Scientist: The target is an ATP-cone domain-containing protein: MQAKLVNKVVIKRNGHVVDWDSFRIQTAVFKAAINGKYKDKPLHANMIANNVTKVVEKVIAELSFEKIEIETIQNQVIKQLNDFDKDVARDFLAYKTKQNIEQRH

The starting antibody Fv, with heavy (HC) and light (LC) chains each numbered sequentially, is: VH: QITLKESGPTLVKPTQTLTLTCSFSGFSLSAADLAVGWIRQPPGKALEWLALIFSADETSHTTSLKTRLTISKDTSKNQVVLTMTNMDPVDTATYYCARGRLSVEEIGIFFDIWGQGTTVTVSS VL: ELVLTQPPSVSAAPGQKVTISCSGSSSKFRHAQVSWYQQLPGTAPKLLIYDNNKRASGIPDRFSGSKSGTSATLGITGLQTGDEADYYCGTFELPRFVIVFGGGTELTVL

Predicted complex (target, then binder):
Amino acid sequence: MQAKLVNKVVIKRNGHVVDWDSFRIQTAVFKAAINGKYKDKPLHANMIANNVTKVVEKVIAELSFEKIEIETIQNQVIKQLNDFDKDVARDFLAYKTKQNIEQRH
Amino acid sequence: QITLKESGPTLVKPTQTLTLTCSFSGFSLSAADLAVGWIRQPPGKALEWLALIFSADETSHTTSLKTRLTISKDTSKNQVVLTMTNMDPVDTATYYCARGRLSVEEIGIFFDIWGQGTTVTVSS
Amino acid sequence: ELVLTQPPSVSAAPGQKVTISCSGSSSKFRHAQVSWYQQLPGTAPKLLIYDNNKRASGIPDRFSGSKSGTSATLGITGLQTGDEADYYCGTFELPRFVIVFGGGTELTVL
């Protein structure tokens, strides 16, 4: 499974290509959780981030495409979060929206 | 003024259990982003983090010592207690407690206020 | 497990600038926030820098921090003899949820 991710690259919104890095997913989910529902339970937030990242890794690794659009990854994270904890999914979407606005400039 | 102070035995024998108390004032461990942690430093050596505890009783421990460490708090007394089992001469060190903070804008934990430390010697 | 590597010692004359590096052993460190601590002889550590580049309260602006990729740097300008100390970097490691310190750097002011 992890060997299939070694060959994956991510195409960002600006067209730049970066290597696959699961910690980008993990840290984004962790931030969403600790800034929302789990602000007093950072270890539980960490558990959610780890579990969601693992499932997203599995889904992406099974794709035939080596070049993965960032939107595909973000949509998969939101899907897995909705299955796990809808409140964190809502907070992640809000976090993603805020980041997109700030990065436009 | 925020202060933390370590107390406990300064001499323990090998195999004994060490219990250290961190008494703090000027803050309470009630905010979600605050923690109290324990860090040790053997003579002439580097800092080694041991454990921390958050206001909602979540805890984390250094991996190598996890089975030997317990950390707990008594919020009514503003105290955090570290217990370390099966002490060995290599555990001789100065033990510090410190207030930890979780950064809400970035993922980080840092220790902003430290106690003076207490030196524990493990010897027959 | 993440290891933070610092040079064992650095030295410089009074009034000069010195930098102390902190290198992470894993790409995980790229996403981590670094803190820096000063330990004067015989005293407890004191926080200098948190979140890579933010000075703790009461720390003069001749202390600065930066981070790029897997390397972090503490900068000290206008060196004073009172800056002779051990300096430690520290970080919070995910997913393990643990704290890691570097091995420390002894600063000598000649």
């Amino acid at each position: 499974m992890q060997a299939k991710l070694v060959n994956k690259v991510v195409i960002k919104r600006n067209g730049h290509v970066v290597d696959w890095d699961s910690f980008r997913i993990q840290t984004a989910v962790f931030k969403a959780a600790i800034n929302g529902k789990y602000k007093d339970k950072p270890l539980h937030a960490n558990m959610i981030a780890n579990n969601v990242t693992k499932v997203v890794e599995k889904v992406i690794a099974e794709l035939s495409f080596e070049k993965i659009e960032i939107e595909t990854i973000q949509n998969q994270v939101i899907k897995q979060l909705n299955d796990f904890d809808k409140d964190v999914a809502r907070d992640f979407l809000a976090y993603k929206t805020k980041q997109n606005i700030e990065q436009r400039h | 003024q925020i202060t933390l102070k370590e107390s406990g035995p300064t001499l323990v024998k090998p195999t004994q259990t060490l219990t250290l108390t961190c008494s703090f004032s000027g803050f309470s461990l009630s905010a979600a982003d605050l923690a109290v942690g324990w860090i040790r430093q053997p003579p002439g050596k580097a800092l080694e983090w041991l454990a921390l505890i958050f206001s909602a009783d979540e805890t984390s421990h250094t991996t190598s010592l996890k089975t030997r460490l317990t950390i707990s708090k008594d919020t009514s007394k503003n105290q955090v207690v570290l217990t370390m089992t099966n002490m060995d001469p290599v555990d001789t060190a100065t033990y510090y407690c410190a207030r930890g903070r979780l950064s809400v804008e970035e993922i980080g934990i840092f220790f902003d206020i430290w106690g003076q430390g207490t030196t524990v010697t493990v010897s027959s | 497990e993440l290891v933070l590597t610092q040079p064992p010692s650095v030295s410089a004359a009074p009034g000069q600038k010195v930098t102390i590096s902190c290198s992470g052993s894993s790409s995980k460190f790229r996403h981590a926030q670094v803190s820096w601590y000063q330990q004067l002889p015989g005293t407890a550590p004191k926080l200098l820098i948190y979140d890579n580049n933010k000075r703790a309260s009461g720390i003069p602006d001749r202390f600065s921090g930066s981070k790029s990729g897997t390397s972090a740097t503490l900068g000290i300008t206008g060196l004073q003899t009172g800056d002779e100390a051990d300096y430690y970097c520290g970080t919070f490691e995910l997913p393990r949820f643990v704290i890691v310190f570097g091995g420390g750097t002894e600063l000598t002011v000649l």

Colleague: Every structure and binding effect we discuss is computed rather than measured.

Scientist: LC Pro95, in CDR-L3, rests against target Phe23 and makes a backbone hydrogen bond to Asn46. How would binding shift on changing proline 95 to aspartate?

Colleague: It is predicted to strengthen, so this becomes the incumbent. Asp95 trades those contacts for a backbone bond to target Asn50. LC Leu94 picks up target Gln26 and a backbone bond to Asn46, and the HC Glu105 backbone bonds to target Lys31. Meanwhile, LC Lys28 and Phe97 lose target Phe23 and Phe30, respectively. Removing proline may let the loop settle better.

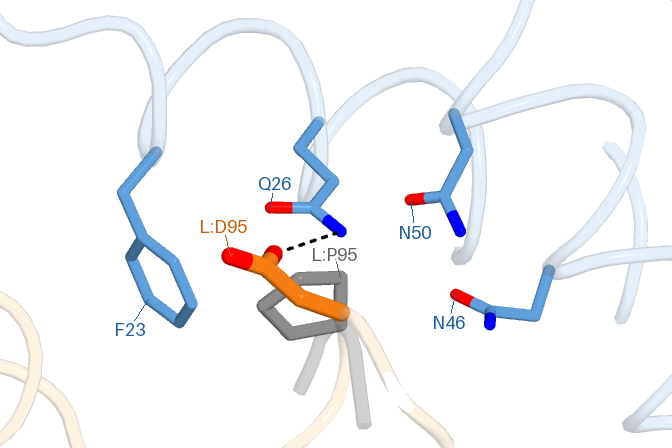
LC proline 95 (gray) to aspartate (orange), with target Phe23, Gln26, Asn46 and Asn50 in blue. The close-ups each come from a single predicted structure, whose polar contacts are dashed; the description keeps to bonds found in a majority of the models.

Scientist: LC Leu94 lies against target Gln26, Phe30 and Asn46. After changing leucine 94 to isoleucine, does the binder attach better?

Colleague: No, it is predicted to attach less well. Ile94 keeps only the backbone bond to target Asn46, and a new salt bridge from HC Glu105 to target Lys31 doesn't compensate. Branching next to the backbone probably fits this surface poorly.

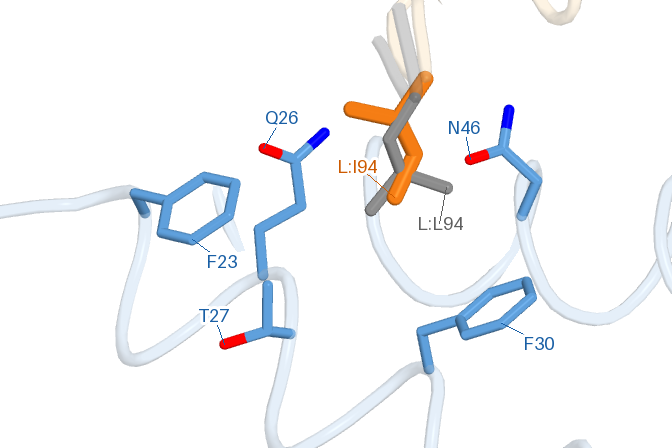
LC leucine 94 to isoleucine, with target Gln26, Phe30 and Asn46.

Scientist: At that same patch, does LC leucine 94 to tyrosine give better affinity than the incumbent has?

Colleague: No, poorer predicted affinity. Tyrosine meets target Phe23 and Gln26 and keeps the backbone bond, but loses the packing against Phe30 and Asn46. HC Glu105 also loses its bond to target Lys31. The long, hydroxyl-tipped ring may be hard to accommodate.

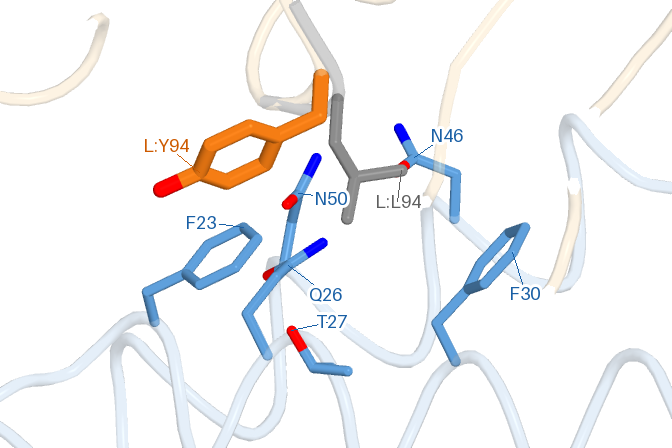
LC leucine 94 to tyrosine, with target Phe23, Gln26, Phe30 and Asn46.

Scientist: HC Glu58, in CDR-H2, contacts target Lys41 and Leu43 and hydrogen-bonds to the backbone of Leu43 and His44. Your verdict on glutamate 58 to phenylalanine: tighter, looser or the same?

Colleague: Far looser in the prediction, with no reliable placement of the binder. Phenylalanine cannot make those hydrogen bonds, which suggests that the carboxylate anchors this loop.

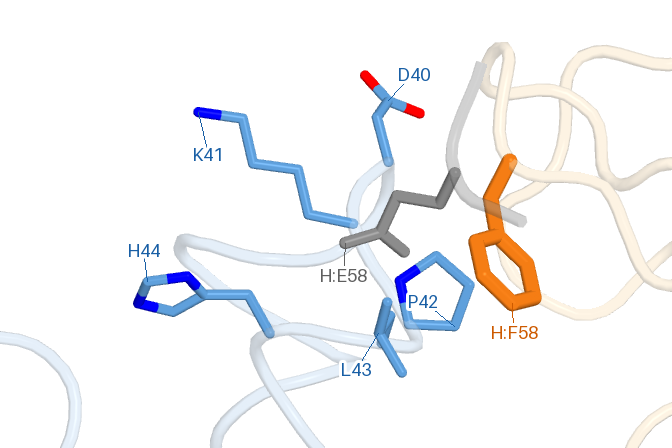
HC glutamate 58 to phenylalanine, with target Lys41, Leu43 and His44.

Scientist: LC Asp95 has its backbone bond to target Asn50. How would binding respond to changing aspartate 95 to lysine?

Colleague: It is expected to strengthen, and lysine joins the incumbent. The backbone bond persists and nothing new appears, so the contacts don't explain why reversing the charge helps.

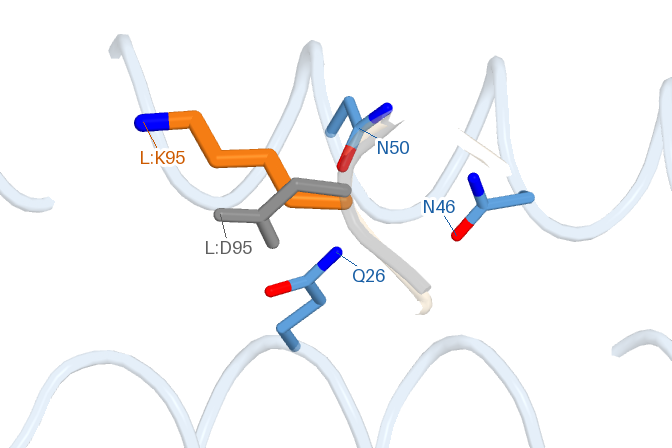
LC aspartate 95 to lysine, with target Gln26, Asn46 and Asn50.

Scientist: LC Leu94 now touches target Phe23 as well as Gln26, Phe30 and Asn46. In this setting, does leucine 94 to isoleucine make the binder attach better?

Colleague: No, modelled attachment is weaker, so leucine stays. All that packing disappears, leaving the backbone bond to target Asn46, although LC Arg30 gains a salt bridge with target Asp21. Since the two side chains are isomers, shape is the likely cause.

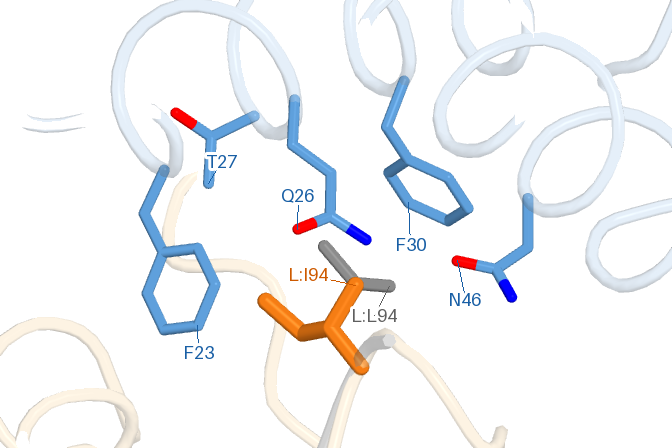
LC leucine 94 to isoleucine, with target Phe23, Gln26, Phe30 and Asn46.

Scientist: HC Ile107, in CDR-H3, sits against Thr27, Phe30 and Lys31 on a target helix. Does isoleucine 107 to valine improve affinity over the incumbent?

Colleague: No, predicted affinity is about equal, and isoleucine is retained. Valine, shorter by one carbon, keeps target Phe30 and Lys31 but misses Thr27, so that contact seems to contribute little.

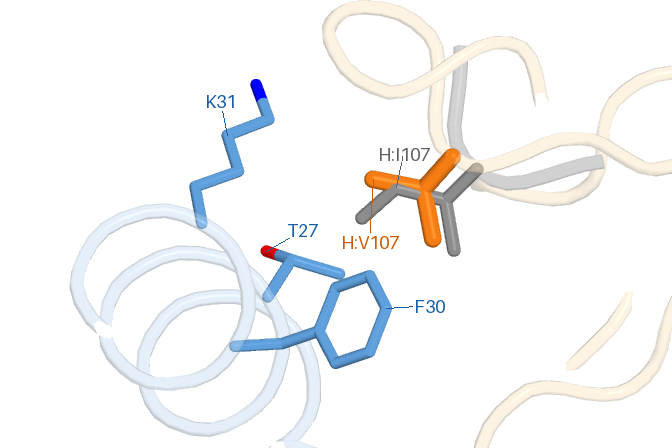
HC isoleucine 107 to valine, with target Thr27, Phe30 and Lys31.

Scientist: LC Leu94 still covers target Phe23, Gln26, Phe30 and Asn46. Is binding tighter, looser or the same with leucine 94 to phenylalanine?

Colleague: About the same, as computed, so the incumbent stands. The ring preserves leucine's contacts and adds target Thr27, which HC Ile107 loses. An aromatic ring apparently fits, pointing to the hydroxyl as tyrosine's problem.

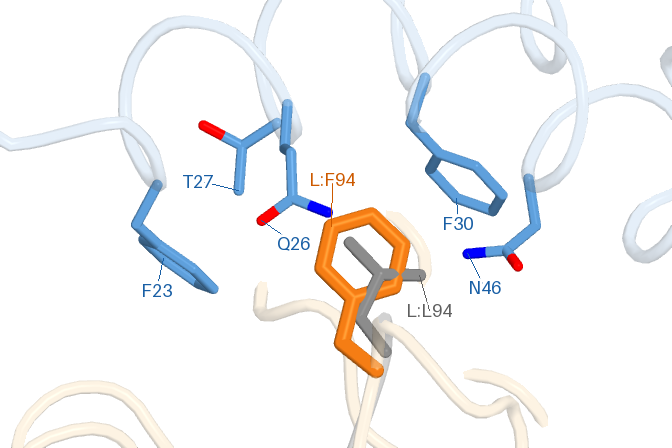
LC leucine 94 to phenylalanine, with target Phe23, Gln26, Thr27, Phe30 and Asn46.

Scientist: LC Phe97, in CDR-L3, nestles against target Pro42, Leu43 and Asn46. What would phenylalanine 97 to leucine do to binding?

Colleague: It is predicted to weaken sharply, and no trustworthy bound arrangement emerges. Leucine is hydrophobic too, so this site probably needs the ring's size and flat face.

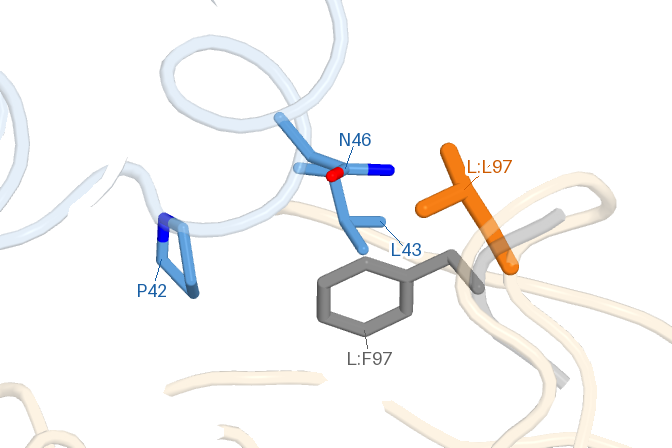
LC phenylalanine 97 to leucine, with target Pro42, Leu43 and Asn46.

Scientist: HC Val104, in CDR-H3, touches target Ile34. Does the binder hold on better after changing valine 104 to isoleucine?

Colleague: No, about as before in the prediction, and valine stays. Isoleucine meets the same target residue, and its extra carbon finds no new partner.

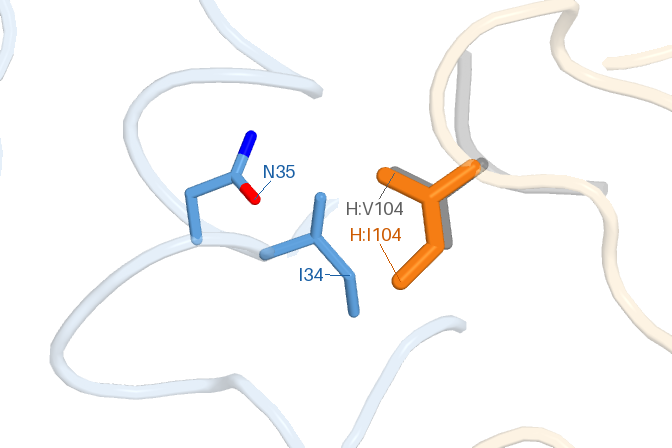
HC valine 104 to isoleucine, with target Ile34 and Asn35.

Scientist: HC Phe54, in CDR-H2, leans on target Pro42 and Leu43. Does phenylalanine 54 to glutamate beat the incumbent's affinity?

Colleague: No, computed affinity is far poorer, and the complex is too uncertain to assign contacts. Putting a charge against that nonpolar pair would likely sacrifice packing and strip water from the carboxylate without offering it a partner.

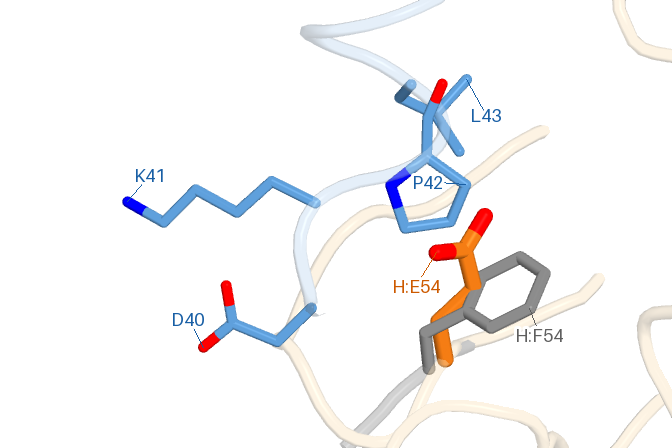
HC phenylalanine 54 to glutamate, overlaid on the earlier design's pose, with target Pro42 and Leu43.

Scientist: HC Ser103, in CDR-H3, makes no lasting contact with the target. What is the verdict on serine 103 to aspartate: tighter, looser or unchanged?

Colleague: Tighter, by prediction, and the substitution is carried forward. Aspartate has no consistent target partner either, so contacts offer no explanation. An effect on loop shape or longer-range electrostatics is possible.

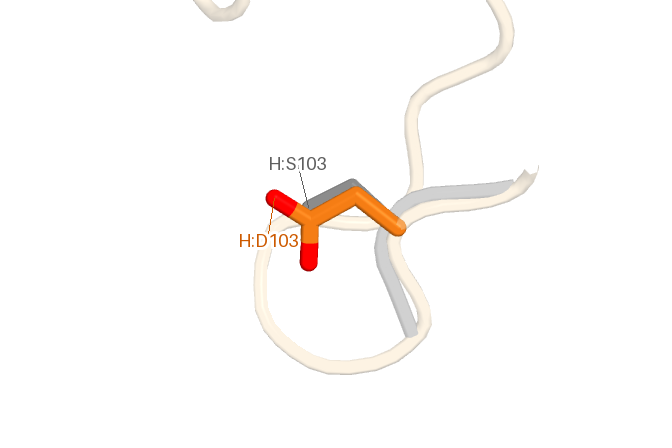
HC serine 103 to aspartate, with no target residue near enough to show.

Scientist: HC Ser60, in CDR-H2, only grazes target Leu43. How would binding shift with serine 60 to alanine?

Colleague: It is predicted to strengthen, making this the incumbent. Alanine's contact is just as marginal, so the cause is unclear. Dropping a hydroxyl near a nonpolar side chain may help.

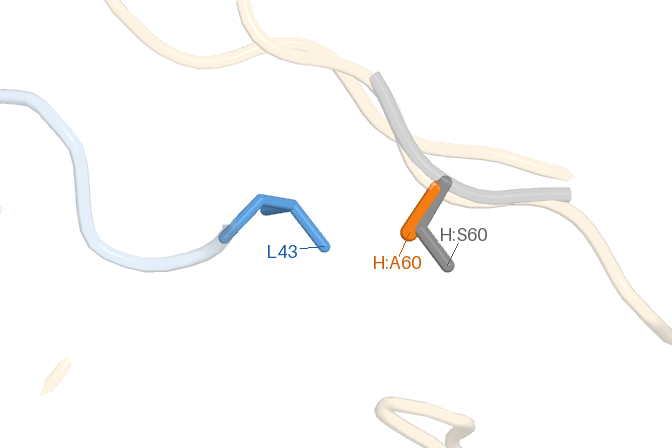
HC serine 60 to alanine, with target Leu43.

Scientist: The LC Lys95 backbone now bonds to target Asn46 and Asn50. Does the binder attach better after changing lysine 95 to proline, the starting residue?

Colleague: No, it is expected to attach far less well. Both bonds survive, but LC Leu94 loses target Gln26 and Phe30, and HC Ile107 loses target Thr27. Proline's rigid ring probably shifts the neighboring packing, consistent with the first round.

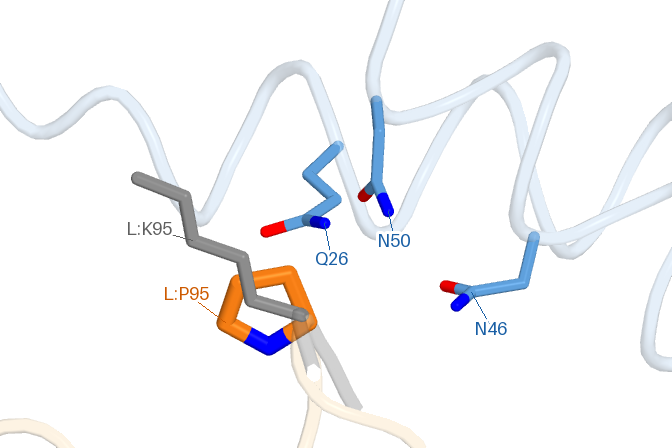
LC lysine 95 to proline, with target Gln26, Asn46 and Asn50.

Scientist: LC Lys28, in CDR-L1, just brushes target Gln2. Does lysine 28 to serine give better affinity than the incumbent?

Colleague: No, modelled affinity is about equal, and lysine remains. Serine has no stable target contact, and LC Lys95 loses its backbone bond to target Asn46. Neither lost interaction appears to matter much.

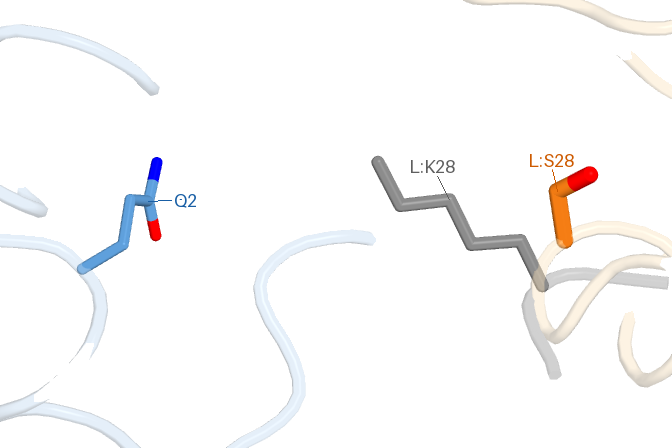
LC lysine 28 to serine, with target Gln2.

Scientist: HC Ile107 still meets target Thr27, Phe30 and Lys31. On the present incumbent, is isoleucine 107 to valine tighter, looser or the same?

Colleague: Much the same in the prediction, so it isn't adopted. Valine keeps only target Phe30, while LC Leu94 gains target Phe23 and Thr27, perhaps making up the difference.

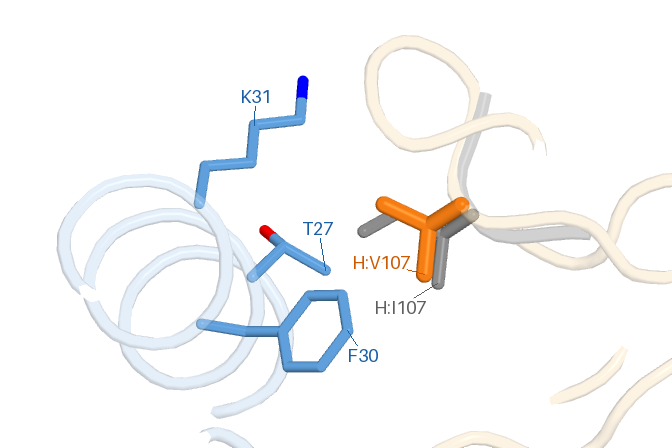
HC isoleucine 107 to valine, beside target Thr27, Phe30 and Lys31.

Scientist: LC Phe97 remains against target Pro42, Leu43 and Asn46. How would binding change with phenylalanine 97 to serine?

Colleague: It is predicted to weaken greatly. Serine hydrogen-bonds to target Asn46 but gives up the ring's packing. LC Leu94 also loses target Gln26 and Phe30, and HC Ile107 loses target Lys31. There are gains: HC Glu58 reaches target Pro42, LC Phe92 reaches target Leu43, and HC Glu105 forms a salt bridge with target Lys31. Apparently these cannot replace the ring.

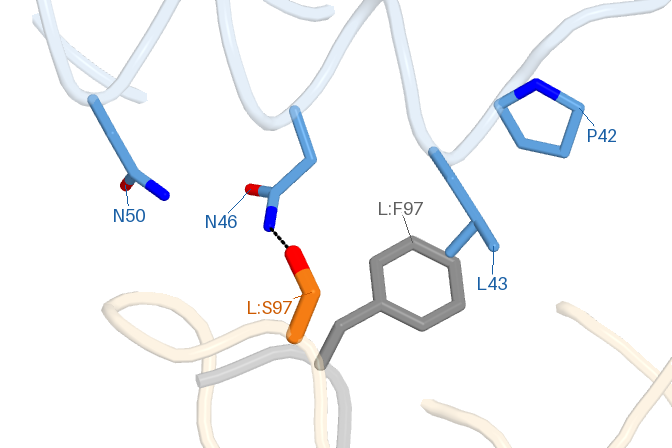
LC phenylalanine 97 to serine, with target Pro42, Leu43 and Asn46.

Scientist: The incumbent's LC Leu94 contacts target Gln26, Phe30 and Asn46. Does the binder attach better after changing leucine 94 to valine?

Colleague: No, computed attachment is far weaker. Valine keeps the backbone bond to target Asn46 but otherwise touches only Phe23, and HC Ile107 loses target Thr27. Valine branches early like isoleucine and is shorter still, so it probably cannot fill leucine's space.

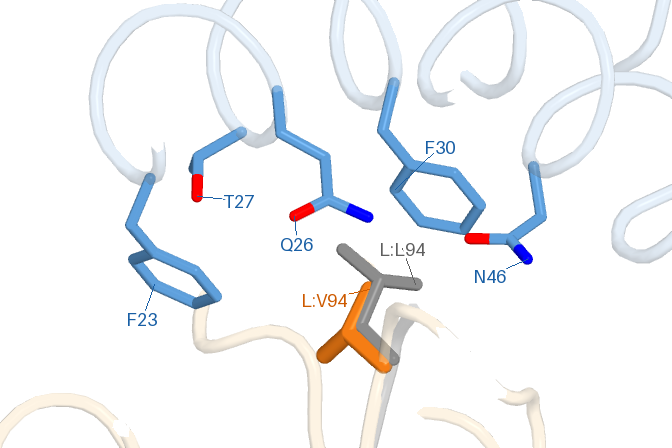
LC leucine 94 to valine, with target Phe23, Gln26, Phe30 and Asn46.

Scientist: Which design ranks best overall?

Colleague: The one combining LC proline 95 to lysine, HC serine 103 to aspartate and HC serine 60 to alanine. It is predicted to bind far better than the start, with a confidently modelled interface.

Its sequence is: VH: QITLKESGPTLVKPTQTLTLTCSFSGFSLSAADLAVGWIRQPPGKALEWLALIFSADETAHTTSLKTRLTISKDTSKNQVVLTMTNMDPVDTATYYCARGRLDVEEIGIFFDIWGQGTTVTVSS VL: ELVLTQPPSVSAAPGQKVTISCSGSSSKFRHAQVSWYQQLPGTAPKLLIYDNNKRASGIPDRFSGSKSGTSATLGITGLQTGDEADYYCGTFELKRFVIVFGGGTELTVL

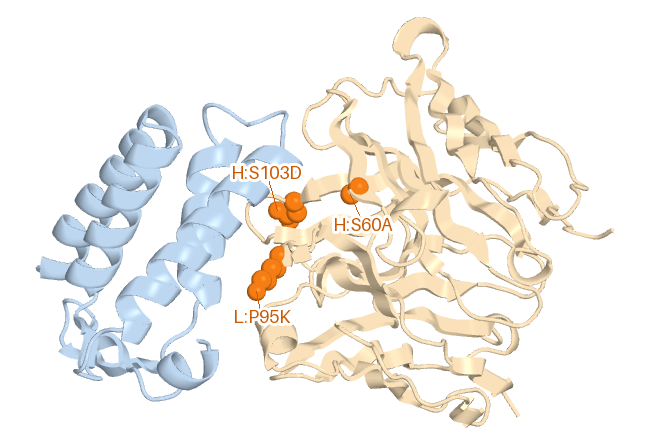
The final complex, with the target pale blue, the binder pale orange and side chains that differ from the start as orange spheres.

Scientist: So what does this target want from a binder?

Colleague: Around target Pro42 and Leu43, the predictions favor phenylalanine at both HC 54 and LC 97, with HC Glu58 bonding to the target backbone at Leu43 and His44. Every substitution tried at these positions is very costly. Against target Gln26, Phe30 and Asn46, they favor leucine or phenylalanine at LC 94: nonpolar, with enough reach and no branch next to the backbone. LC 95 bonds through its backbone, and there lysine ranks above aspartate, and aspartate above proline.

They also favor HC Asp103 and Ala60, despite little or no direct contact. HC 104 and 107 accept either valine or isoleucine, and LC 28 tolerates serine. The choices to avoid, by these predictions, are proline at LC 95; isoleucine, valine or tyrosine at LC 94; smaller side chains at LC 97; an acid at HC 54; and a nonpolar ring in place of the carboxylate at HC 58.